The target is an ESAT-6-like protein: MGSPIVVTFATIQDAANQIKTINGDIRSRLDELKRQVDAVASTWEGQAHSDYMVRQQKWTQAQTEMCQLLDQISAALVQTAEVYQQTETSNARMWGA

The starting binder is an antibody Fv, with a heavy and a light chain: VH: QVQLQESGPGLVKPSETLSLTCTVSGFSVNEYPWHWVRQAPGKGLEWLGVIRIDGSTKYNTPFTSRLTISVDTSKNQFSLKLSSVTAADTAVYYCARDDFQGLGHWGQGTLVTVSS VL: EIVLTQSPDFQSVTPKEKVTITCRASQSLVDDLHWYQQKPDQSPKLLIKHISQSVSGIPSRFSGSGSGTDFTLTINSLEAEDAATYYCQQSLLYPFTFGQGTKLEIK

Structure prediction before any mutation:
Amino acid sequence: MGSPIVVTFATIQDAANQIKTINGDIRSRLDELKRQVDAVASTWEGQAHSDYMVRQQKWTQAQTEMCQLLDQISAALVQTAEVYQQTETSNARMWGA
Amino acid sequence: QVQLQESGPGLVKPSETLSLTCTVSGFSVNEYPWHWVRQAPGKGLEWLGVIRIDGSTKYNTPFTSRLTISVDTSKNQFSLKLSSVTAADTAVYYCARDDFQGLGHWGQGTLVTVSS
Amino acid sequence: EIVLTQSPDFQSVTPKEKVTITCRASQSLVDDLHWYQQKPDQSPKLLIKHISQSVSGIPSRFSGSGSGTDFTLTINSLEAEDAATYYCQQSLLYPFTFGQGTKLEIK
């Protein structure tokens, strides 16, 4: 009756929580950095300001895509934890009870 | 999904401290920045401040000496304390989540009246 | 502190008309301007982020445009449910600030 390779609900939940915290920190750091660069660029005039506006649109789009991906990863980890919890419950019923 | 609910006393006496709590469900409070916004009766929206993920705060200028925003991760809550209140602080107080691209989630708001 | 000035303060409009609301900033915002809708006795709701980007769950009749200091929220083919107060908000510099609001009523 040894444990299999133990990927338990608790260990996956800890990983999901840690990834959520890291995702939040990355989002916060990128948001503040963008705000700081925007504040500097807001004082630019003419072609420099216009060129920045074009590049800034690409930044905003990339940030949106990254946030969506990070949300998907977090959701996938939660779903994986639920599958392992169901498996652990089924194994307990089959062998113990 | 994400849900925010403000709670606290609806009536506060002048010169006392207004204290509100926002209870967060659906996400951990330490994953996003959190804002307080208020609206005096018949008036527009006024931003009060934010607590960021690293625990740092920024407050609107008139409130820097009176406002404290804090987080309690064990209860998944964040809170507002506004000291030395007057009738001018009567408003609906909203908590909101910073979605990094605007304030995308808001509580229902709670009316706080400052009166004797 | 960045001041946002909306125009008009109030507008009464007929359904299916096109409505525009403007927001002027006291300095360039780059793209750090957002629009909110607040219906009577409700919380504000984010409509448009970063000048012109759509928000999930918001009808496509809402759009935003502008640059620098001048921004516009447009409602194509107004519906009765769009009666609300509309706010612009900047997130370029702390403290964040809102416009004074534009109240929109339907005839």
């Amino acid at each position: 009756m040894g444990s299999p390779i133990v990927v338990t609900f608790a260990t996956i939940q800890d990983a999901a929580n840690q990834i959520k915290t890291i995702n939040g920190d990355i989002r916060s750091r990128l948001d503040e950095l963008k705000r700081q660069v925007d504040a500097v660029a807001s004082t630019w005039e003419g072609q420099a300001h216009s060129d920045y506006m074009v590049r800034q649109q690409k930044w905003t789009q990339a940030q949106t895509e990254m946030c969506q991906l990070l949300d998907q990863i977090s959701a996938a980890l939660v779903q994986t934890a639920e599958v392992y919890q169901q498996t652990e419950t089924s194994n307990a019923r089959m062998w113990g009870a | 999904q994400v849900q925010l609910q403000e709670s606290g006393p609806g009536l506060v006496k002048p010169s006392e401290t207004l204290s509100l709590t926002c209870t967060v469900s659906g996400f951990s409070v330490n994953e996003y920045p959190w804002h307080w916004v208020r609206q005096a009766p018949g008036k527009g929206l006024e931003w009060l401040g934010v607590i960021r993920i690293d625990g740092s705060t920024k407050y609107n200028t008139p409130f820097t000496s009176r406002l404290t925003i804090s987080v309690d991760t064990s209860k998944n809550q964040f809170s507002l304390k506004l000291s030395s209140v007057t009738a001018a602080d009567t408003a609906v107080y909203y908590c909101a989540r910073d979605d990094f691209q605007g304030l995308g989630h808001w509580g229902q708001g709670t009316l706080v009246t400052v009166s004797s | 502190e960045i001041v946002l000035t909306q125009s008009p303060d109030f507008q009464s409009v007929t359904p299916k008309e096109k409505v525009t609301i403007t927001c002027r900033a006291s300095q360039s915002l780059v793209d750090d301007l957002h629009w909110y809708q607040q219906k009577p006795d409700q919380s504000p709701k984010l409509l448009i982020k970063h000048i012109s980007q759509s928000v999930s769950g918001i009808p496509s009749r809402f759009s935003g445009s502008g640059s620098g200091t001048d921004f516009t929220l447009t409602i194509n083919s107004l519906e009765a449910e769009d009666a609300a107060t509309y706010y612009c908000q900047q997130s370029l510099l702390y403290p964040f600030t809102f416009g004074q609001g534009t109240k929109l009523e339907i005839k």

The site is helical and rich in charges. The heavy loops cover the target from Lys20 to Glu32 and reach across to Thr64, while the light loops gather around its Lys34, Arg35 and Asp38. Residues are numbered sequentially along each chain.

All structures and binding outcomes here are computed predictions, not measurements. Each design adds mutations to the best one so far, called the template, and is compared with it.

## Design 1

Heavy P33N and I53L leave predicted affinity about the same. In CDR-H1, Asn33 adds a hydrogen bond to target Ser28, where proline makes no steady contact. In CDR-H2, Leu53 rests against target Gly24 and Ser28 just as isoleucine does. Neither mutation is kept.

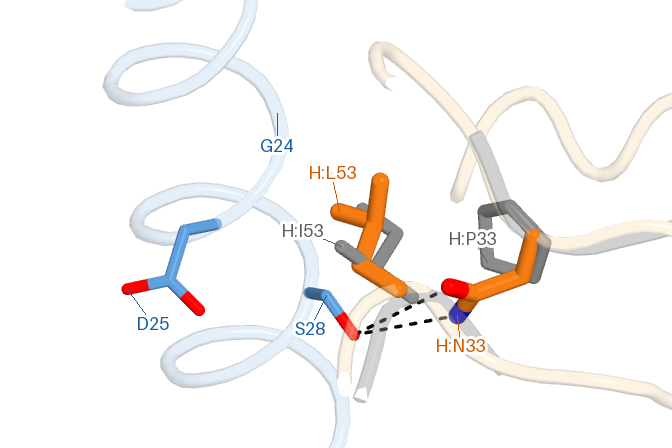
Heavy P33N and I53L near target Gly24 and Ser28, with old side chains gray, new ones orange and target residues blue. In every panel, a dashed line is a polar contact in that particular model; the text counts only contacts that most of the models share.

## Design 2

With light D31N and L92Y, computed binding goes down sharply. The template's light Asp31 forms a salt bridge with target Lys34, and its Leu92 lies against target Asp38 and Ala39. The variant cannot be placed reliably, so lost charge and added bulk are only possible causes.

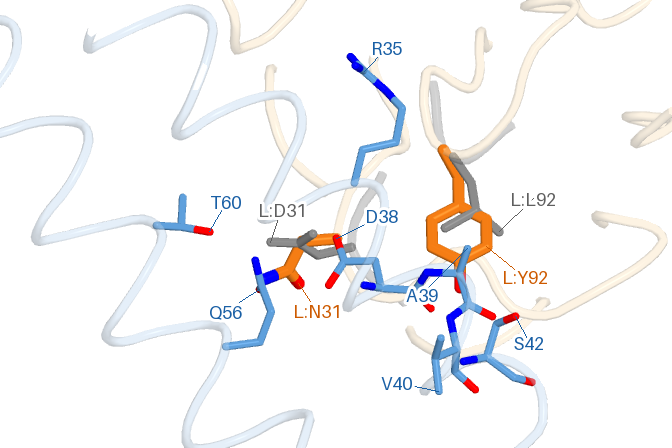
Light D31N and L92Y laid onto the template's pose, near target Asp38, Ala39 and Gln56.

## Design 3

Heavy Y32E with light S91T makes the modelled interaction much weaker. Heavy Tyr32 hydrogen-bonds to target Arg27, and the backbone of light Ser91 to target Arg35. Glutamate could in principle pair with arginine, but no dependable pose emerges to support that idea.

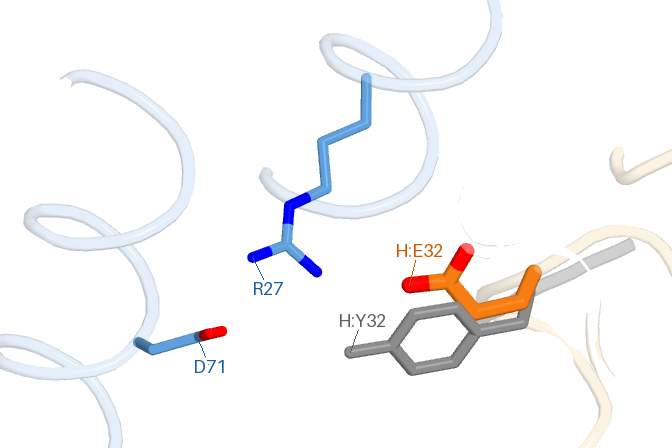
Heavy Y32E overlaid on the template's pose, beside target Arg27 and Asp71.

## Design 4

After heavy F100L and light L92N, predicted affinity is far lower. Phe100, in CDR-H3, lies across target Arg27, Ser28 and Asp31. Both mutations remove nonpolar surface from packing positions, a plausible cost, though the new contacts are uncertain.

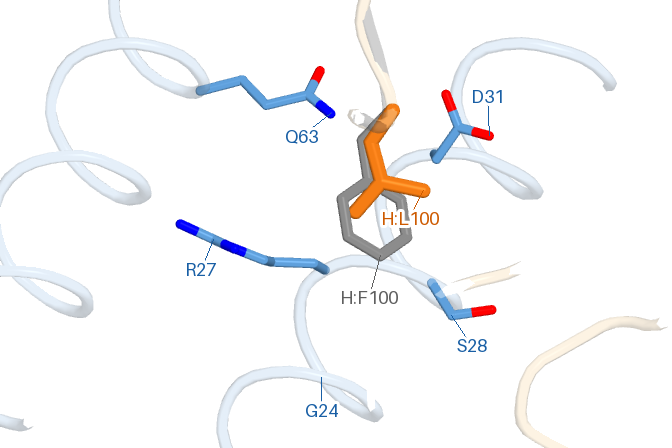
Heavy F100L laid onto the template's pose, near target Arg27, Ser28 and Asp31.

## Design 5

Heavy Y32V and light L93F send computed binding down. Valine cannot supply tyrosine's hydrogen bond to target Arg27, while light Leu93 only grazes target Ala39. That makes the heavy mutation the likelier cause, but there is no trustworthy pose to check.

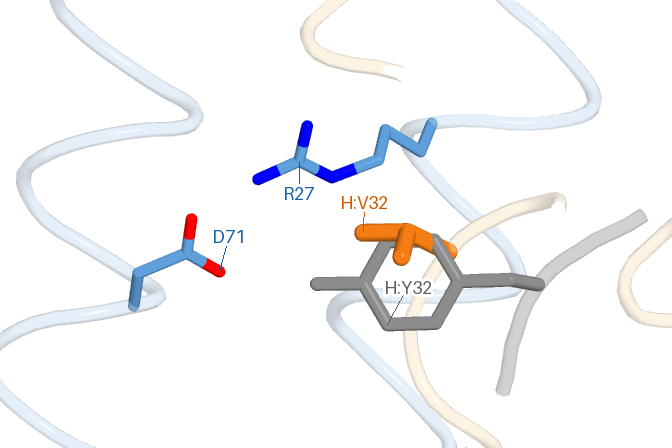
Heavy Y32V beside target Arg27 and Asp71.

## Design 6

Pairing heavy Y32I with light L92S greatly weakens the modelled interaction. Isoleucine also lacks tyrosine's hydroxyl, and serine offers little to set against target Asp38 and Ala39. Either loss could matter, and the variant's placement is unresolved.

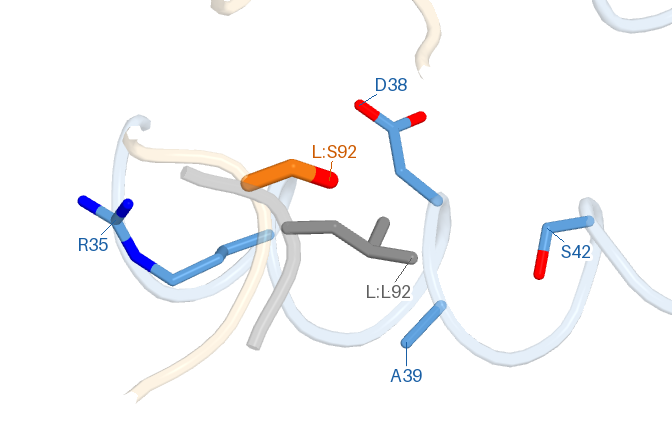
Light L92S near target Arg35, Asp38 and Ala39.

## Design 7

With heavy R52Y and light L93K, predicted affinity is higher. Heavy Arg52 gives up its salt bridge to target Glu32 for a tyrosine that merely brushes the surface, while light Lys93 sits more closely against target Ala39 than leucine does.

Elsewhere, heavy Asn30 gains a hydrogen bond to target Thr21 and heavy Asp54 a salt bridge to target Arg29, although heavy Tyr32 loses its bond to target Arg27. The benefit may come from this wider rearrangement. This design becomes the template.

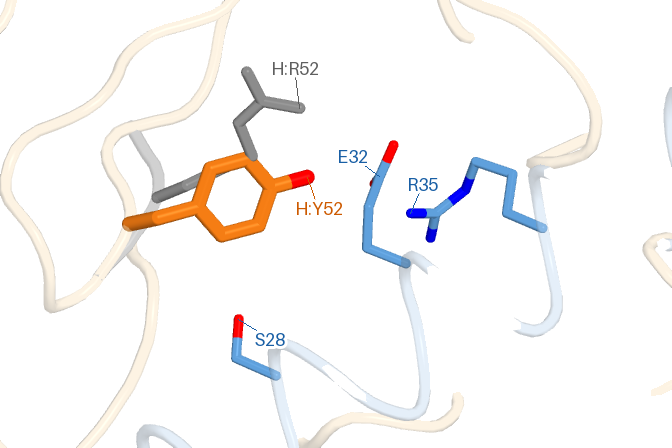
Heavy R52Y near target Ser28, Glu32 and Arg35.

## Design 8

Heavy I53L and Q101L lower predicted affinity. Leu53 keeps the contacts with target Gly24 and Asp25, but Leu101 cannot make glutamine's hydrogen bond to target Thr64. Heavy Asn30 also lets go of target Thr21, so polar contacts seem to be lost with nothing in return.

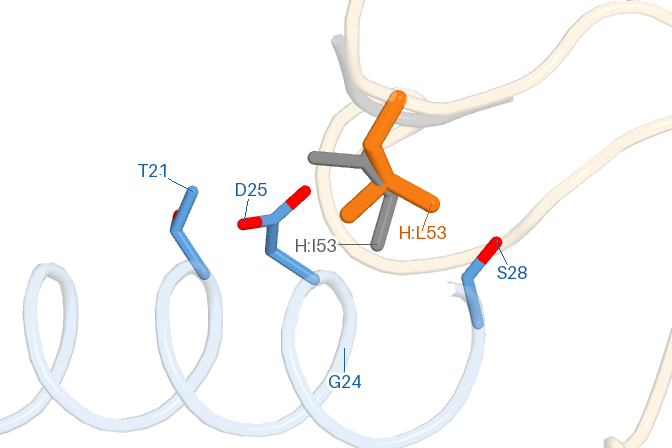
Heavy I53L beside target Gly24 and Asp25.

## Design 9

Heavy N30T and the reversion Y52R make the modelled interaction weaker. Arg52 recovers its salt bridge to target Glu32, but Thr30 loses the bond to target Thr21, and heavy Asp54 parts from target Arg29. The restored bridge apparently does not cover those losses.

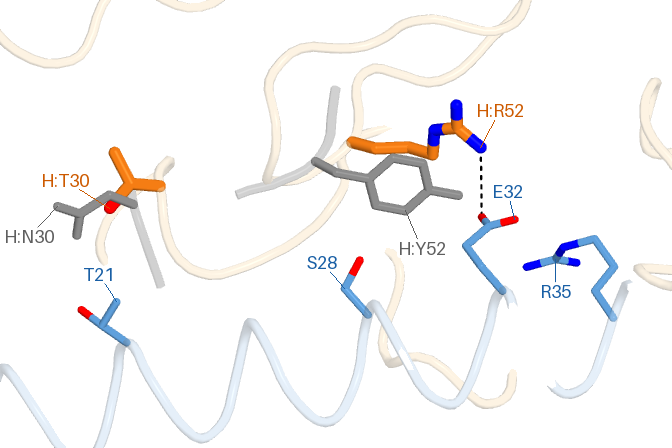
Heavy N30T and Y52R near target Thr21 and Glu32.

## Design 10

With heavy D54L and light S91N, computed binding falls steeply. Leucine cannot replace the salt bridge from heavy Asp54 to target Arg29. Light Ser91 bonds to target Arg35 through its backbone, so asparagine's effect is hard to judge without a reliable pose.

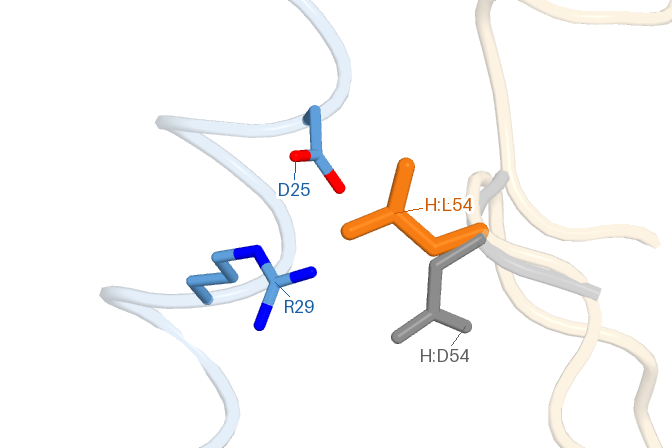
Heavy D54L overlaid on the template's pose, near target Asp25 and Arg29.

## Design 11

Heavy P33E and I53V send computed binding up. Where proline hardly reaches target Ser28, Glu33 presses against it and forms a hydrogen bond, despite the like charge of target Asp31 nearby. The smaller Val53 keeps contact with target Gly24 but no longer packs against Asp25.

Heavy Phe27, Ser28 and Glu31 gain contacts with target Asp71, Lys20 and Arg27 respectively. A better-seated CDR-H1 may outweigh the loss of the salt bridge to target Arg29. Both mutations join the template.

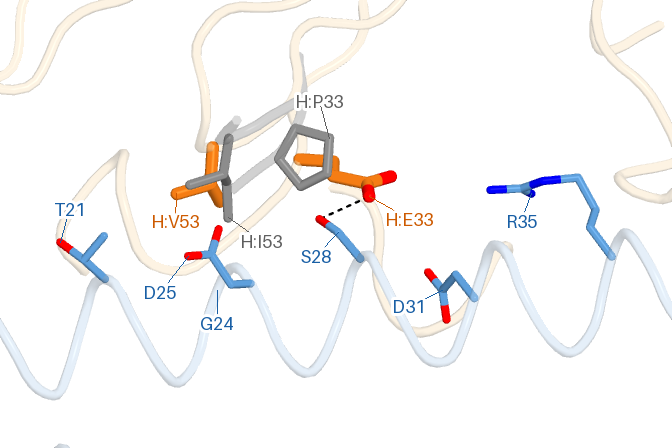
Heavy P33E and I53V near target Gly24, Ser28 and Asp31.

## Design 12

Heavy N30E and Y32Q leave predicted affinity much lower. In this template, Asn30 hydrogen-bonds to target Thr21 and the Asn17 backbone, and Tyr32 to target Arg27 and Asp71. Their replacements only skim the surface, and neighbouring contacts disappear too, suggesting that this loop needs particular shapes as well as polarity.

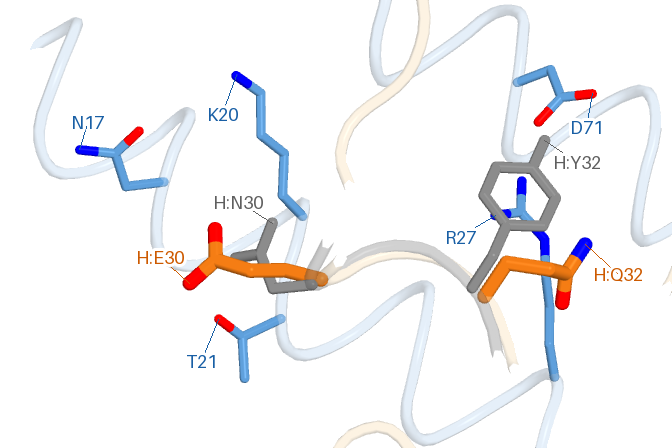
Heavy N30E and Y32Q near target Asn17, Thr21, Arg27 and Asp71.

## Design 13

With heavy F100R and Q101Y, the modelled interaction gets far weaker. The template's Phe100 now nestles among target Lys34, Thr60, Gln63 and Thr64, whereas arginine engages only Gln63. Tyr101 trades a hydrogen bond to the target's Asp31 backbone for one to Thr64. The new bonds seem a poor substitute for the ring's packing, and CDR-H1 loses contacts as well.

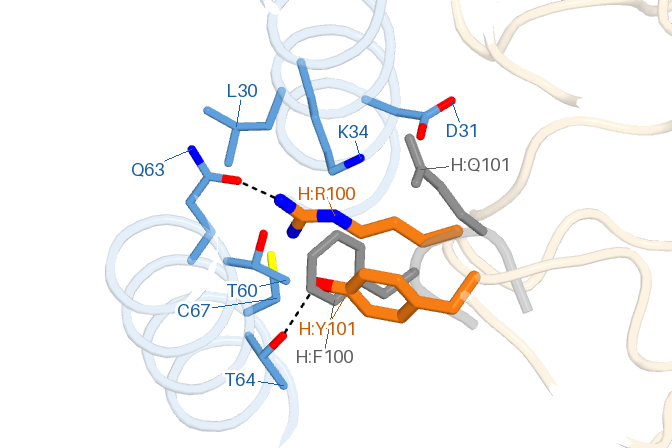
Heavy F100R and Q101Y near target Asp31, Lys34, Gln63 and Thr64.

## Design 14

Heavy Q101L and light D32N make the modelled interaction stronger. Heavy Leu101 exchanges the hydrogen bond to the target backbone for packing against target Asp31 and Arg35. Light Asp32 pairs with target Lys34 but sits close to the negative Asp38; neutral Asn32 hydrogen-bonds to both, probably relieving repulsion.

Q101L also appears in design 8, with another partner and template, where it finds little to touch. Its value may therefore depend on context. Both mutations are carried forward.

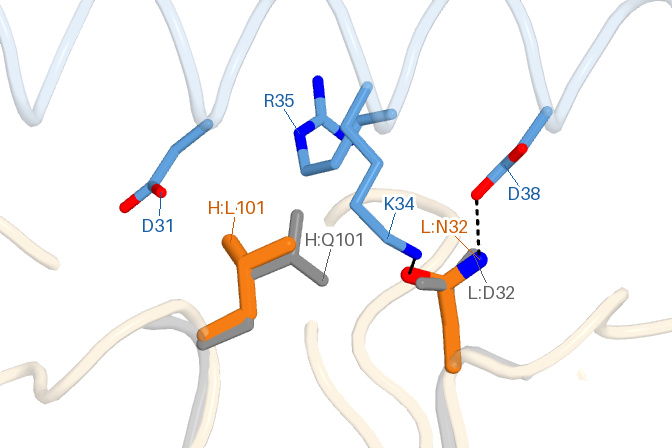
Heavy Q101L and light D32N near target Asp31, Lys34, Arg35 and Asp38.

## Design 15

After heavy S28T and D54T, computed binding is essentially unchanged. Thr28 preserves serine's hydrogen bond to target Lys20, and heavy position 54 scarcely meets target Asp25 either way. Heavy Asn30 loses its bond to the target's Asn17 backbone at no evident cost. The template stays.

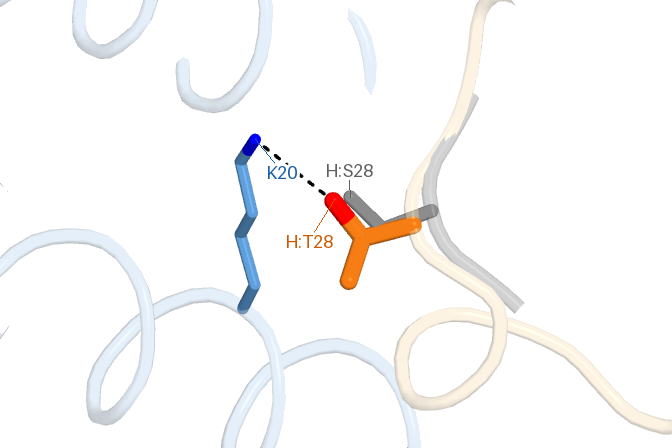
Heavy S28T beside target Lys20.

## Design 16

Light D31N and L92Y, retried on the current template, again give far lower predicted affinity. As in design 2, they remove the charge facing target Lys34 and enlarge a residue lying against target Asp38 and Ala39. No convincing pose results, and their effects cannot be separated.

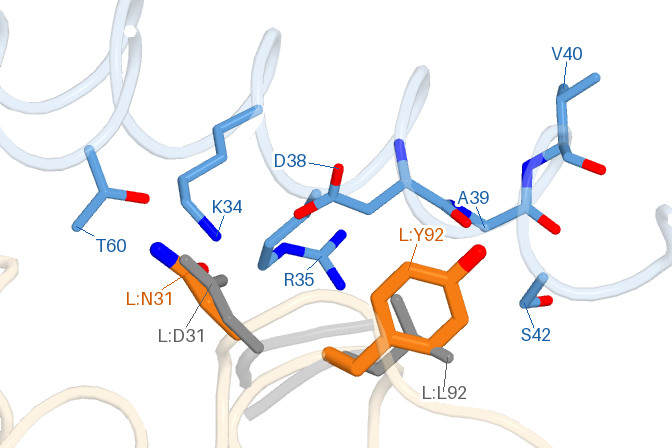
Light D31N and L92Y laid onto the template's pose, near target Lys34, Asp38 and Ala39.

## The resulting binder

The best overall is design 14: VH: QVQLQESGPGLVKPSETLSLTCTVSGFSVNEYEWHWVRQAPGKGLEWLGVIYVDGSTKYNTPFTSRLTISVDTSKNQFSLKLSSVTAADTAVYYCARDDFLGLGHWGQGTLVTVSS VL: EIVLTQSPDFQSVTPKEKVTITCRASQSLVDNLHWYQQKPDQSPKLLIKHISQSVSGIPSRFSGSGSGTDFTLTINSLEAEDAATYYCQQSLKYPFTFGQGTKLEIK

It carries heavy P33E, R52Y, I53V and Q101L, plus light D32N and L93K. Its predicted affinity is much higher than the starting binder's, with moderate confidence in the modelled interface.

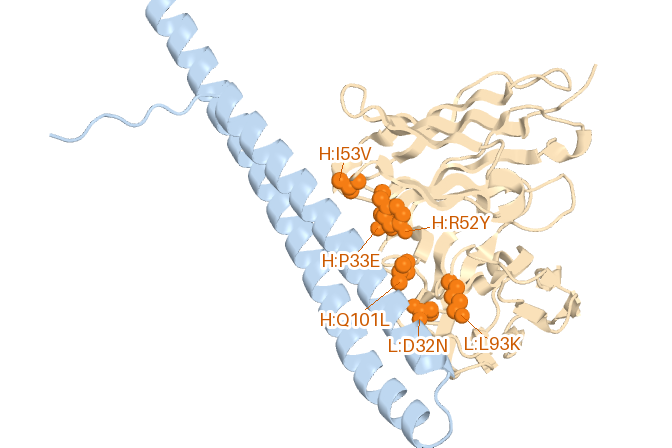
The final complex, with the target pale blue, the binder pale orange and side chains that differ from the start as orange spheres.

Because the mutations come in pairs, preferences at single positions remain inferences. On the heavy chain, the predictions favor a hydrogen-bonding CDR-H1: serine or threonine at 28 for target Lys20, Asn30 for target Thr21, Tyr32 for target Arg27 and Asp71, and Glu33 for target Ser28. They also favor nonpolar packing, with a compact Val53 over target Gly24, an aromatic Phe100 between target Lys34 and Thr64, and Leu101 against target Arg35.

On the light chain, they favor an acidic Asp31 for target Lys34 beside a neutral Asn32 that also suits target Asp38. Light Leu92 and the untested Val30 supply packing around the same spot.

The changes to avoid are those seen only in designs with weaker predicted binding, notably replacing heavy Asn30, Tyr32 or Phe100, or light Asp31, Ser91 or Leu92. Preserving every salt bridge is unnecessary: each gain in computed binding here gives one up while making other contacts.